# Designing a nanobody against a RelE/StbE toxin

The target was a type II toxin-antitoxin system mRNA interferase toxin of the RelE/StbE family, from a Patescibacteria bacterium.

Target sequence: MRKIIVTQRFEKDFKKLQEIIKNKTEVVVQLLKKDSRTKAVDLKKLKGFKKFWRVKVDRNYRLIYTITPDAIELRRIKHRQGIYKSSF

Starting nanobody, numbered sequentially along the chain: QVKLQESGGGLVQPGESLTLSCAVSVRFSGILEMGWYRQAPGKQREMVASIDDDGDTEYLDSVKGRFTVSRDNTKNTVKLQMNSLKPEDTAIYYCNAFLFPDDDTDDYWGQGTQVTVSS

Computed backbone of the complex, before any changes:
Amino acid sequence: MRKIIVTQRFEKDFKKLQEIIKNKTEVVVQLLKKDSRTKAVDLKKLKGFKKFWRVKVDRNYRLIYTITPDAIELRRIKHRQGIYKSSF
Amino acid sequence: QVKLQESGGGLVQPGESLTLSCAVSVRFSGILEMGWYRQAPGKQREMVASIDDDGDTEYLDSVKGRFTVSRDNTKNTVKLQMNSLKPEDTAIYYCNAFLFPDDDTDDYWGQGTQVTVSS
Repeated sequence: MRKIIVTQRFEKDFKKLQEIIKNKTEVVVQLLKKDSRTKAVDLKKLKGFKKFWRVKVDRNYRLIYTITPDAIELRRIKHRQGIYKSSF
Repeated sequence: QVKLQESGGGLVQPGESLTLSCAVSVRFSGILEMGWYRQAPGKQREMVASIDDDGDTEYLDSVKGRFTVSRDNTKNTVKLQMNSLKPEDTAIYYCNAFLFPDDDTDDYWGQGTQVTVSS
């Protein structure tokens, strides 16, 4: 199984989430760790990015991560409408 | 470097239509969300319409049924078709894209285009 690496930016994003979104995110991360191509989640390689992927945590939240043979690196967890939603 | 280029603003009469367009200049980025925001004088910027990488849209309630957002992923462009324009739609309209061109970046904004609907 790949190891999970978290970025400083992901930690900041994650702290701000409601508890239910934190729990859903953790479930999704464990599924990706077990099988990085699992069909249990709506995952997609980002167009134009070599290693970037996004997975839907729910209707409105997106987890951004990268994959290497050894690791899954968690980059961001954000509302799909991003910073402007947070600023209002 | 990422640049957003907007076009299509202008002065119109009530009931007329405009199409706004925005192109995103990227070297190796994916675009997770593209959208349109507006700001009228003395008001806060508000989301008008947005569209994710799967084509799922969101709209401000007051524009539902009149405005349509669409994106062309082959050209990295987003368009806003604005029908049945009202004086209340007068604002500066901003293109926004949420993407990761350099690993750790957020939203990018255009310079804005003025839409004026005469009263």

Every structure and binding outcome here was computed, and none was measured in an experiment.

## CDR1 and CDR3

The first design made the CDR1 swaps S29K/G30L, where both original residues only grazed the target around K47 and F49. Bottom line on this pair: poorer predicted binding, so the starting design stayed. L30 settled against target L46 and F49, but binder L32 lost its hold on target L46 and I64. One hydrophobic contact may simply have displaced another, and K29 added positive charge beside an already basic surface.

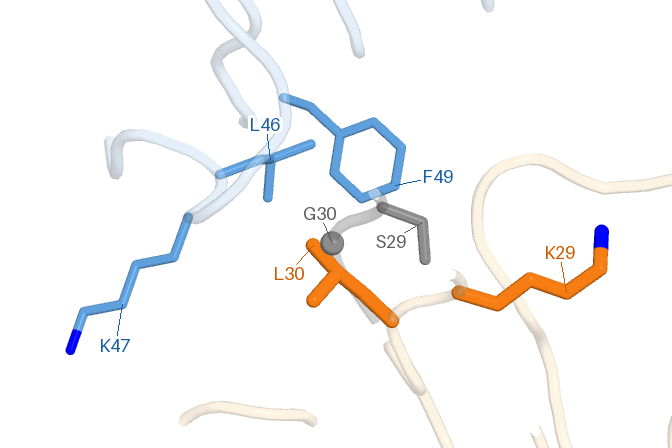
S29K/G30L beside target L46, K47 and F49, with old side chains in gray, new ones in orange and target residues in blue. Throughout, dashed lines are the polar contacts of just the one model drawn; a bond that most other predictions lack is treated as absent in the text.

Next came F100L/D104N in CDR3. F100 had rested against target F52 and I64, and D104 had formed a salt bridge with target R9. With these swaps applied, predicted binding was enhanced, making this the best design so far. L100 lay against target L46 and F52, while binder F98 reached target I64. N104 gave up the salt bridge, so a plausible explanation is that the smaller, flexible leucine fitted this hydrophobic patch better, although neither swap was tested alone.

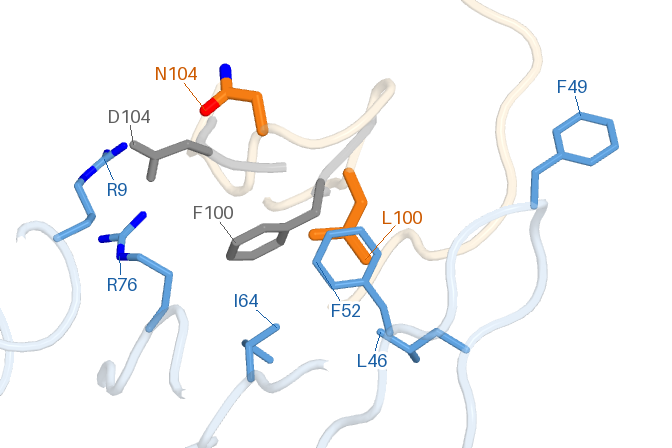
F100L/D104N with target R9, L46, F52 and I64.

F98E/D103W replaced a ring that touched target I64 and K78, and an aspartate that brushed target F52 and R75. Modeling suggested that the binder lost affinity, and both swaps were dropped. E98 formed a salt bridge with target K78 but left I64, and W103 only skimmed R9. An exposed ion pair may have been a poor trade for nonpolar contact, since both charges must shed water to meet.

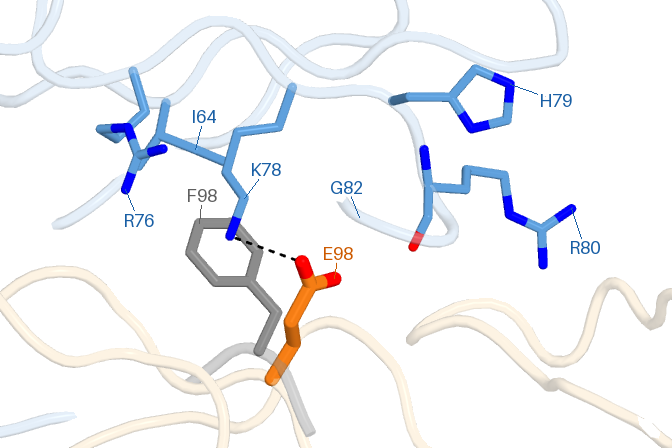
F98E near target I64, R76 and K78.

## The hydrophobic patch and target R80

In G30Y/E58I, the glycine had shared a backbone hydrogen bond with target K47, and the CDR2 glutamate had formed salt bridges with target R59 and R80. The bottom line was improved predicted binding, and this became the best design so far. Y30 covered target L46 and F49, and I58 leaned on R80. Arginine has a hydrocarbon stem and a flat head, so it can accept a nonpolar neighbor. Either new contact could have outweighed the lost polar ones.

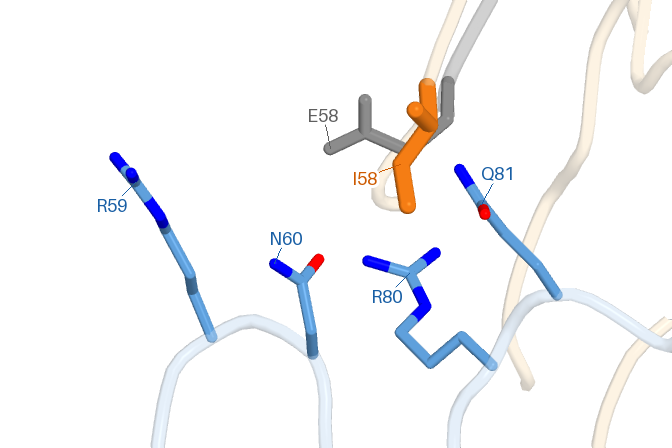
E58I beside target R59 and R80.

E33D/L100F shortened the CDR1 acid that paired with target R80 and restored phenylalanine where leucine, in the current model, touched target I64. With both applied, predicted binding was greatly reduced, and neither was kept. D33 still paired with R80, and F100 contacted target L46, F52 and I64, yet the pose shifted and binder D53 lost its salt bridge to target K44. A shorter acid or a bulkier ring may have pulled CDR2 out of position.

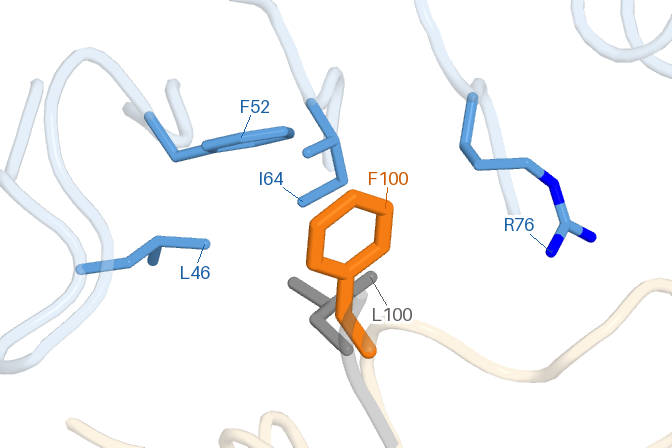
L100F among target L46, F52 and I64.

Y30I/F98Y altered the aromatic residues lying against target L46 and F49 and against target K78, respectively. Modeling suggested a loss of affinity, so the best design so far stood. Y98 kept K78 and added I64, while I30 touched target L46 and K47 but no longer F49. Position 30 may prefer a ring beside F49, which would also fit the leucine result, although the hydroxyl added at 98 could have contributed.

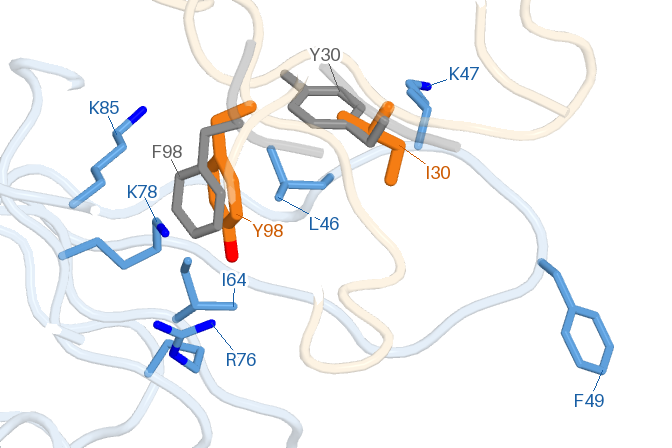
Y30I/F98Y with target L46, K47, F49, I64 and K78.

## CDR2 and CDR3 around target R59, R62 and K78

D52V/F98R removed an aspartate that formed salt bridges with target R62 and R80, along with the ring against target K78. Bottom line: far poorer predicted binding, and the swaps were discarded. The model could not place the binder reliably, leaving no new contacts to read. Removing an acid and adding an arginine probably both worked against such a positively charged surface.

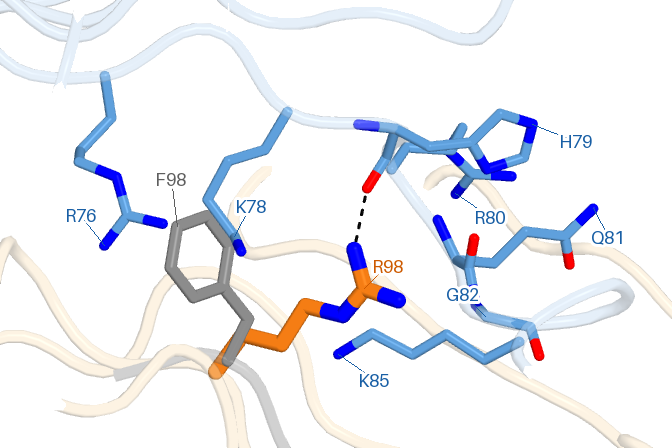
F98R near target R76, K78 and R80.

T57I/D102Q changed two peripheral residues: T57 only brushed target R80, and D102 had no consistent partner. With this pair applied, predicted binding was enhanced, giving a new best design so far. I57 made a backbone hydrogen bond with target R59, and Q102 remained unengaged. Isoleucine favors an extended backbone and may have steadied this stretch of CDR2, but the contacts explain the gain only weakly.

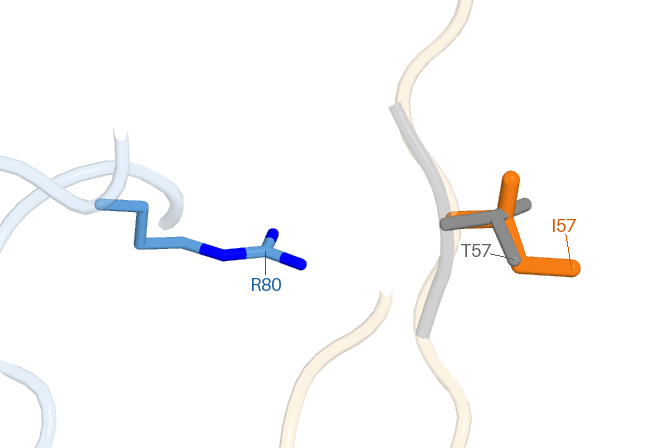
T57I beside target R80.

D52Q/F98E came next. D52 was then paired with target K56 and R62 and resting against R80, while F98 still lay along target K78. Modeling suggested that the binder lost much of its affinity, and the design was set aside. Q52 hydrogen-bonded to R80 but could form no salt bridges, whereas E98 found them with target R62, K78 and K85. Binder D54 also lost target K44. Apparently, moving a negative charge from 52 to 98 did not preserve its value.

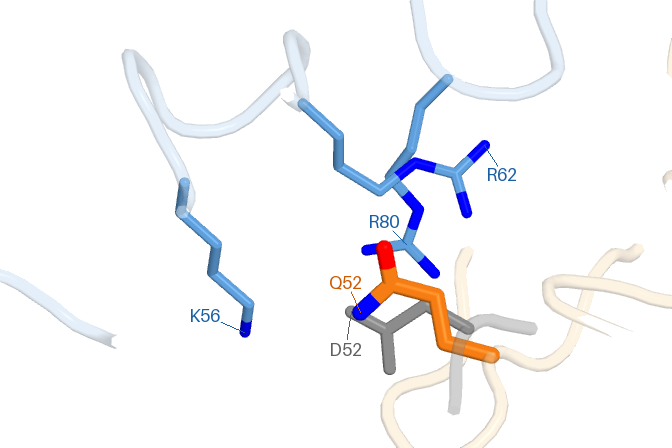
D52Q among target K56, R62 and R80.

I58T/D106G replaced the isoleucine against target R80 and the CDR3 aspartate paired with target R9. The bottom line was poorer predicted binding, so both original residues stayed. T58 hydrogen-bonded to target R59, and G106 made no lasting contact. That hydrogen bond probably could not repay the loss of both nonpolar contact and a salt bridge, and glycine may also have loosened the loop.

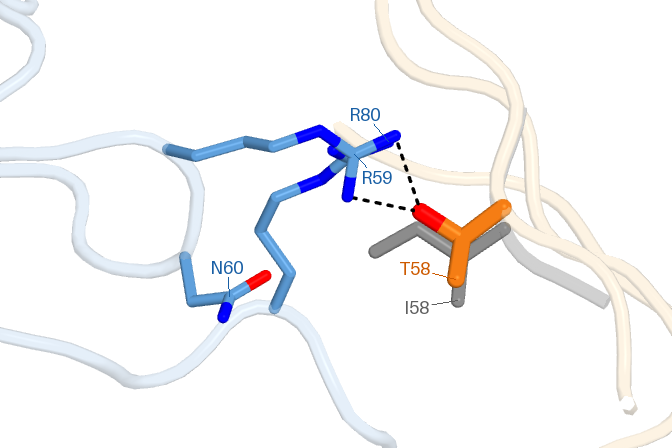
I58T beside target R59, N60 and R80.

## The strands around target R54 and the helix at R9

In S29D/D54Y, the serine had grazed target F49. D54 had formed salt bridges with target K44, R54 and K56, while sitting close to the like charge of target D42. With these swaps applied, predicted binding was sharply reduced, and they were rejected. The pose shifted, Y54 rested against K44, and D29 found no partner. The attraction of that basic cluster likely mattered more than any repulsion from D42.

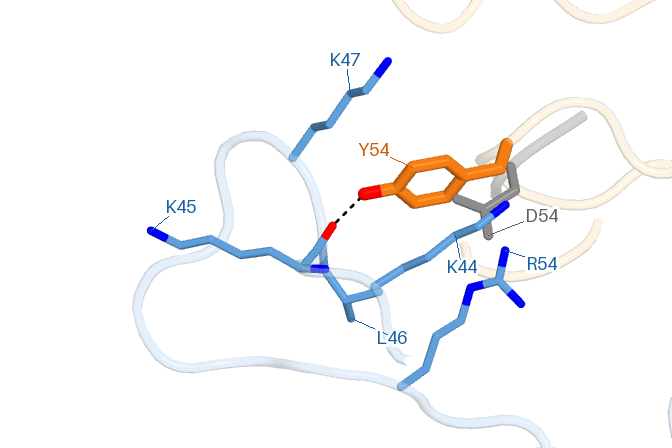
D54Y near target K44 and R54, with the previous binder superimposed on the new pose.

N104E/T105E put acids into CDR3, where N104 lightly touched target R9 and T105 made a backbone hydrogen bond with target R76. Modeling suggested a large loss of affinity, so neither was carried forward. The glutamates only brushed those arginines, and the hydrogen bond disappeared. Placed between binder D103 and D106, they may have distorted the loop through repulsion. Extra negative charge was evidently not enough, even against a basic target.

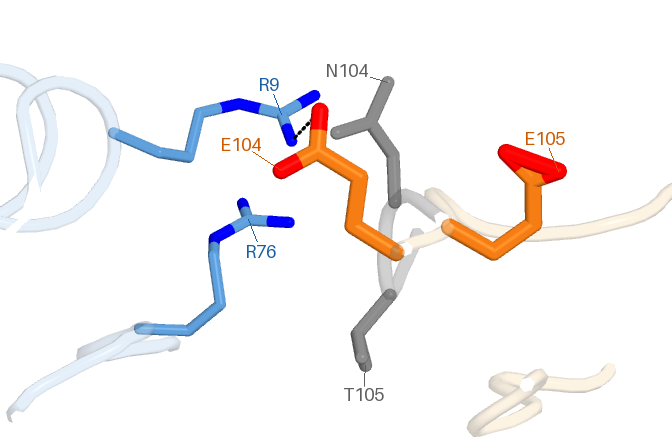
N104E/T105E beside target R9 and R76.

L32F/I58F enlarged the leucine lying against target R54 and I64 and the isoleucine against target R80. Bottom line on these swaps: far poorer predicted binding, leaving the best design so far unchanged. No dependable pose emerged. One or both sites may have lacked room for a rigid ring, but without a structure that remains a guess.

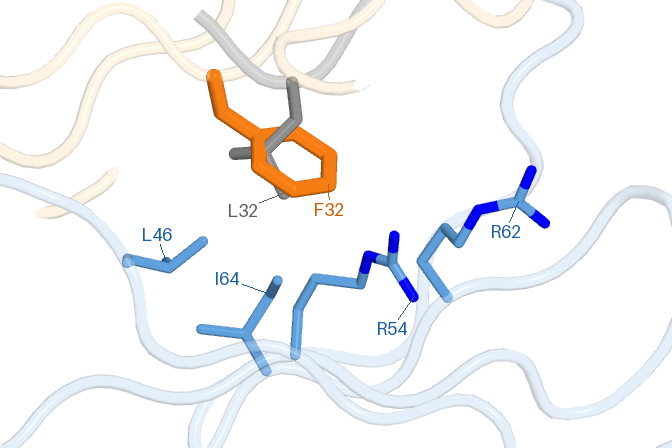
L32F among target L46, R54, R62 and I64.

S29T/D54Y paired a mild change near target F49 with another replacement of the aspartate bridging target K44, R54 and K56. With both applied, predicted binding fell steeply, and the design was dropped. T29 still grazed F49. In a shifted pose, Y54 hydrogen-bonded to the backbone of target D42 and R54 and nestled among the surrounding side chains. Two similar results with different swaps at 29 pointed to D54Y as the likely cause: extensive contact did not seem to replace well-placed charge.

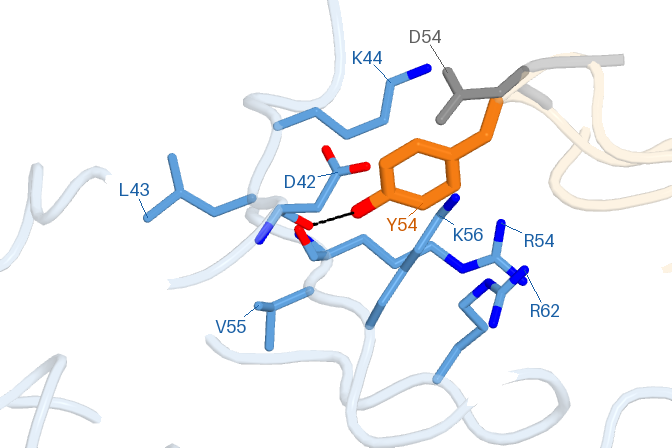
D54Y among target D42, K44, R54, K56 and R62.

## Around target F49 and R80

Y30F/P101L removed the hydroxyl from the ring against target L46 and F49, and replaced a proline that lightly touched F49. Modeling suggested that the binder gained affinity, and this became the best design so far. F30 kept both partners and added target K47. L101 made no consistent contact, but binder D103 gained a backbone hydrogen bond with target R75. The less polar ring may have suited the patch, or losing proline may have let CDR3 settle.

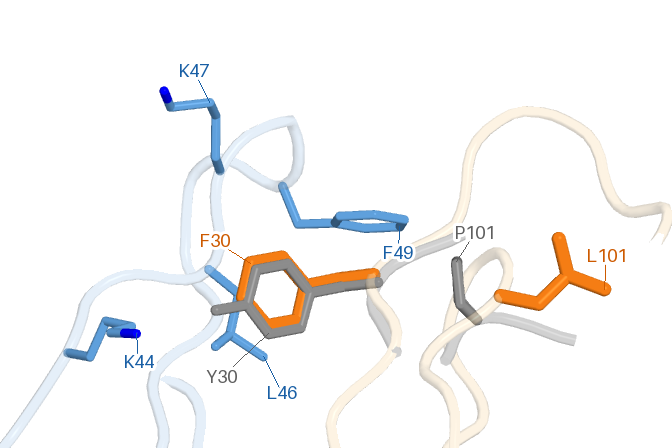
Y30F/P101L with target L46, K47 and F49.

S29F/S50Y put rings in place of serines that skimmed target F49 and R80, respectively. The bottom line was far poorer predicted binding, and both serines were retained. The model found no reliable placement for the binder. Light contact need not mean spare room, and a tyrosine at 50 may have crowded the region where binder E33 and D52 met target R80.

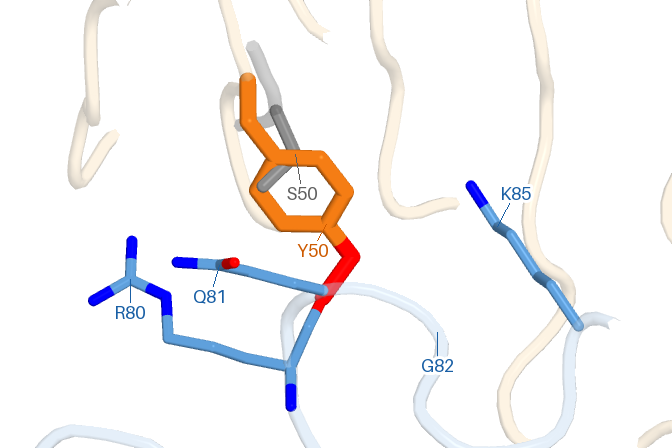
S50Y near target R80, Q81 and G82.

L32M/D52W changed the leucine touching target L46, R54 and I64, and the aspartate paired with target R62 and resting against R80. With these applied, predicted binding was greatly reduced, so they were not kept. M32 held only I64. W52 lay against target R62, K78 and R80, but binder D53 and D54 lost salt bridges to target R54 and K44, respectively. As with valine and glutamine, the missing charge at 52 was a likely factor, perhaps compounded here by bulk.

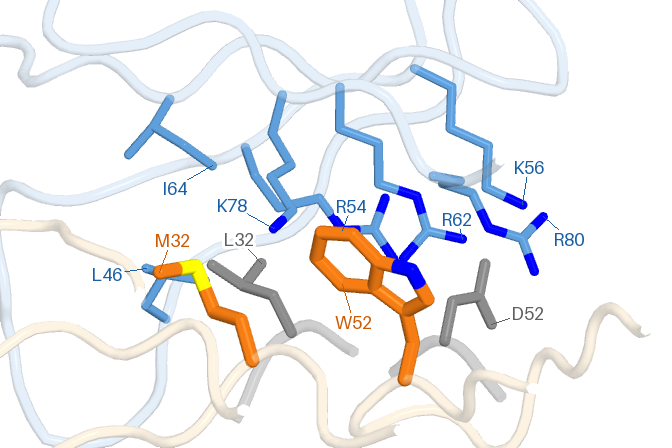
L32M/D52W with target L46, R54, R62, I64 and R80.

## The whole interface

The best design overall was the one made by Y30F/P101L. Relative to the start, it carried G30F/T57I/E58I/F100L/P101L/D102Q/D104N. Its predicted binding was far better, and its interface was modeled with confidence.

Final sequence: QVKLQESGGGLVQPGESLTLSCAVSVRFSFILEMGWYRQAPGKQREMVASIDDDGDIIYLDSVKGRFTVSRDNTKNTVKLQMNSLKPEDTAIYYCNAFLLLQDNTDDYWGQGTQVTVSS

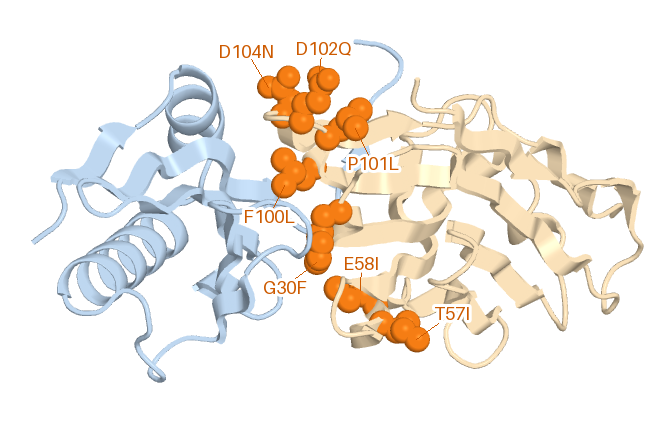
The final complex, with the target in pale blue, the binder in pale orange and side chains that differ from the start as orange spheres.

The predictions favor a binder that combines precisely placed acids with well-fitted nonpolar side chains. Because swaps came in pairs, each single-position preference is an inference.

On the charged side, they favor keeping binder D52 against target R62, D53 and D54 against the K44/R54/K56 cluster, and E33 and D56 around target R80. In CDR3, D106 and D107 pair with target R9, R76 and K78, supported by backbone hydrogen bonds from binder D103 and T105.

For the target's hydrophobic patch of L46, F49, F52 and I64, they favor an aromatic residue at binder position 30 and leucines at 32 and 100. Phenylalanine at 98 and isoleucine at 58 suit the long side chains of target K78 and R80.

The predictions argue against neutralizing binder position 52 or 54, adding positive charge, or crowding more acids into CDR3. They also discourage large rings at 32, 50, 58 and 100, and give no support for replacing S29 or F98.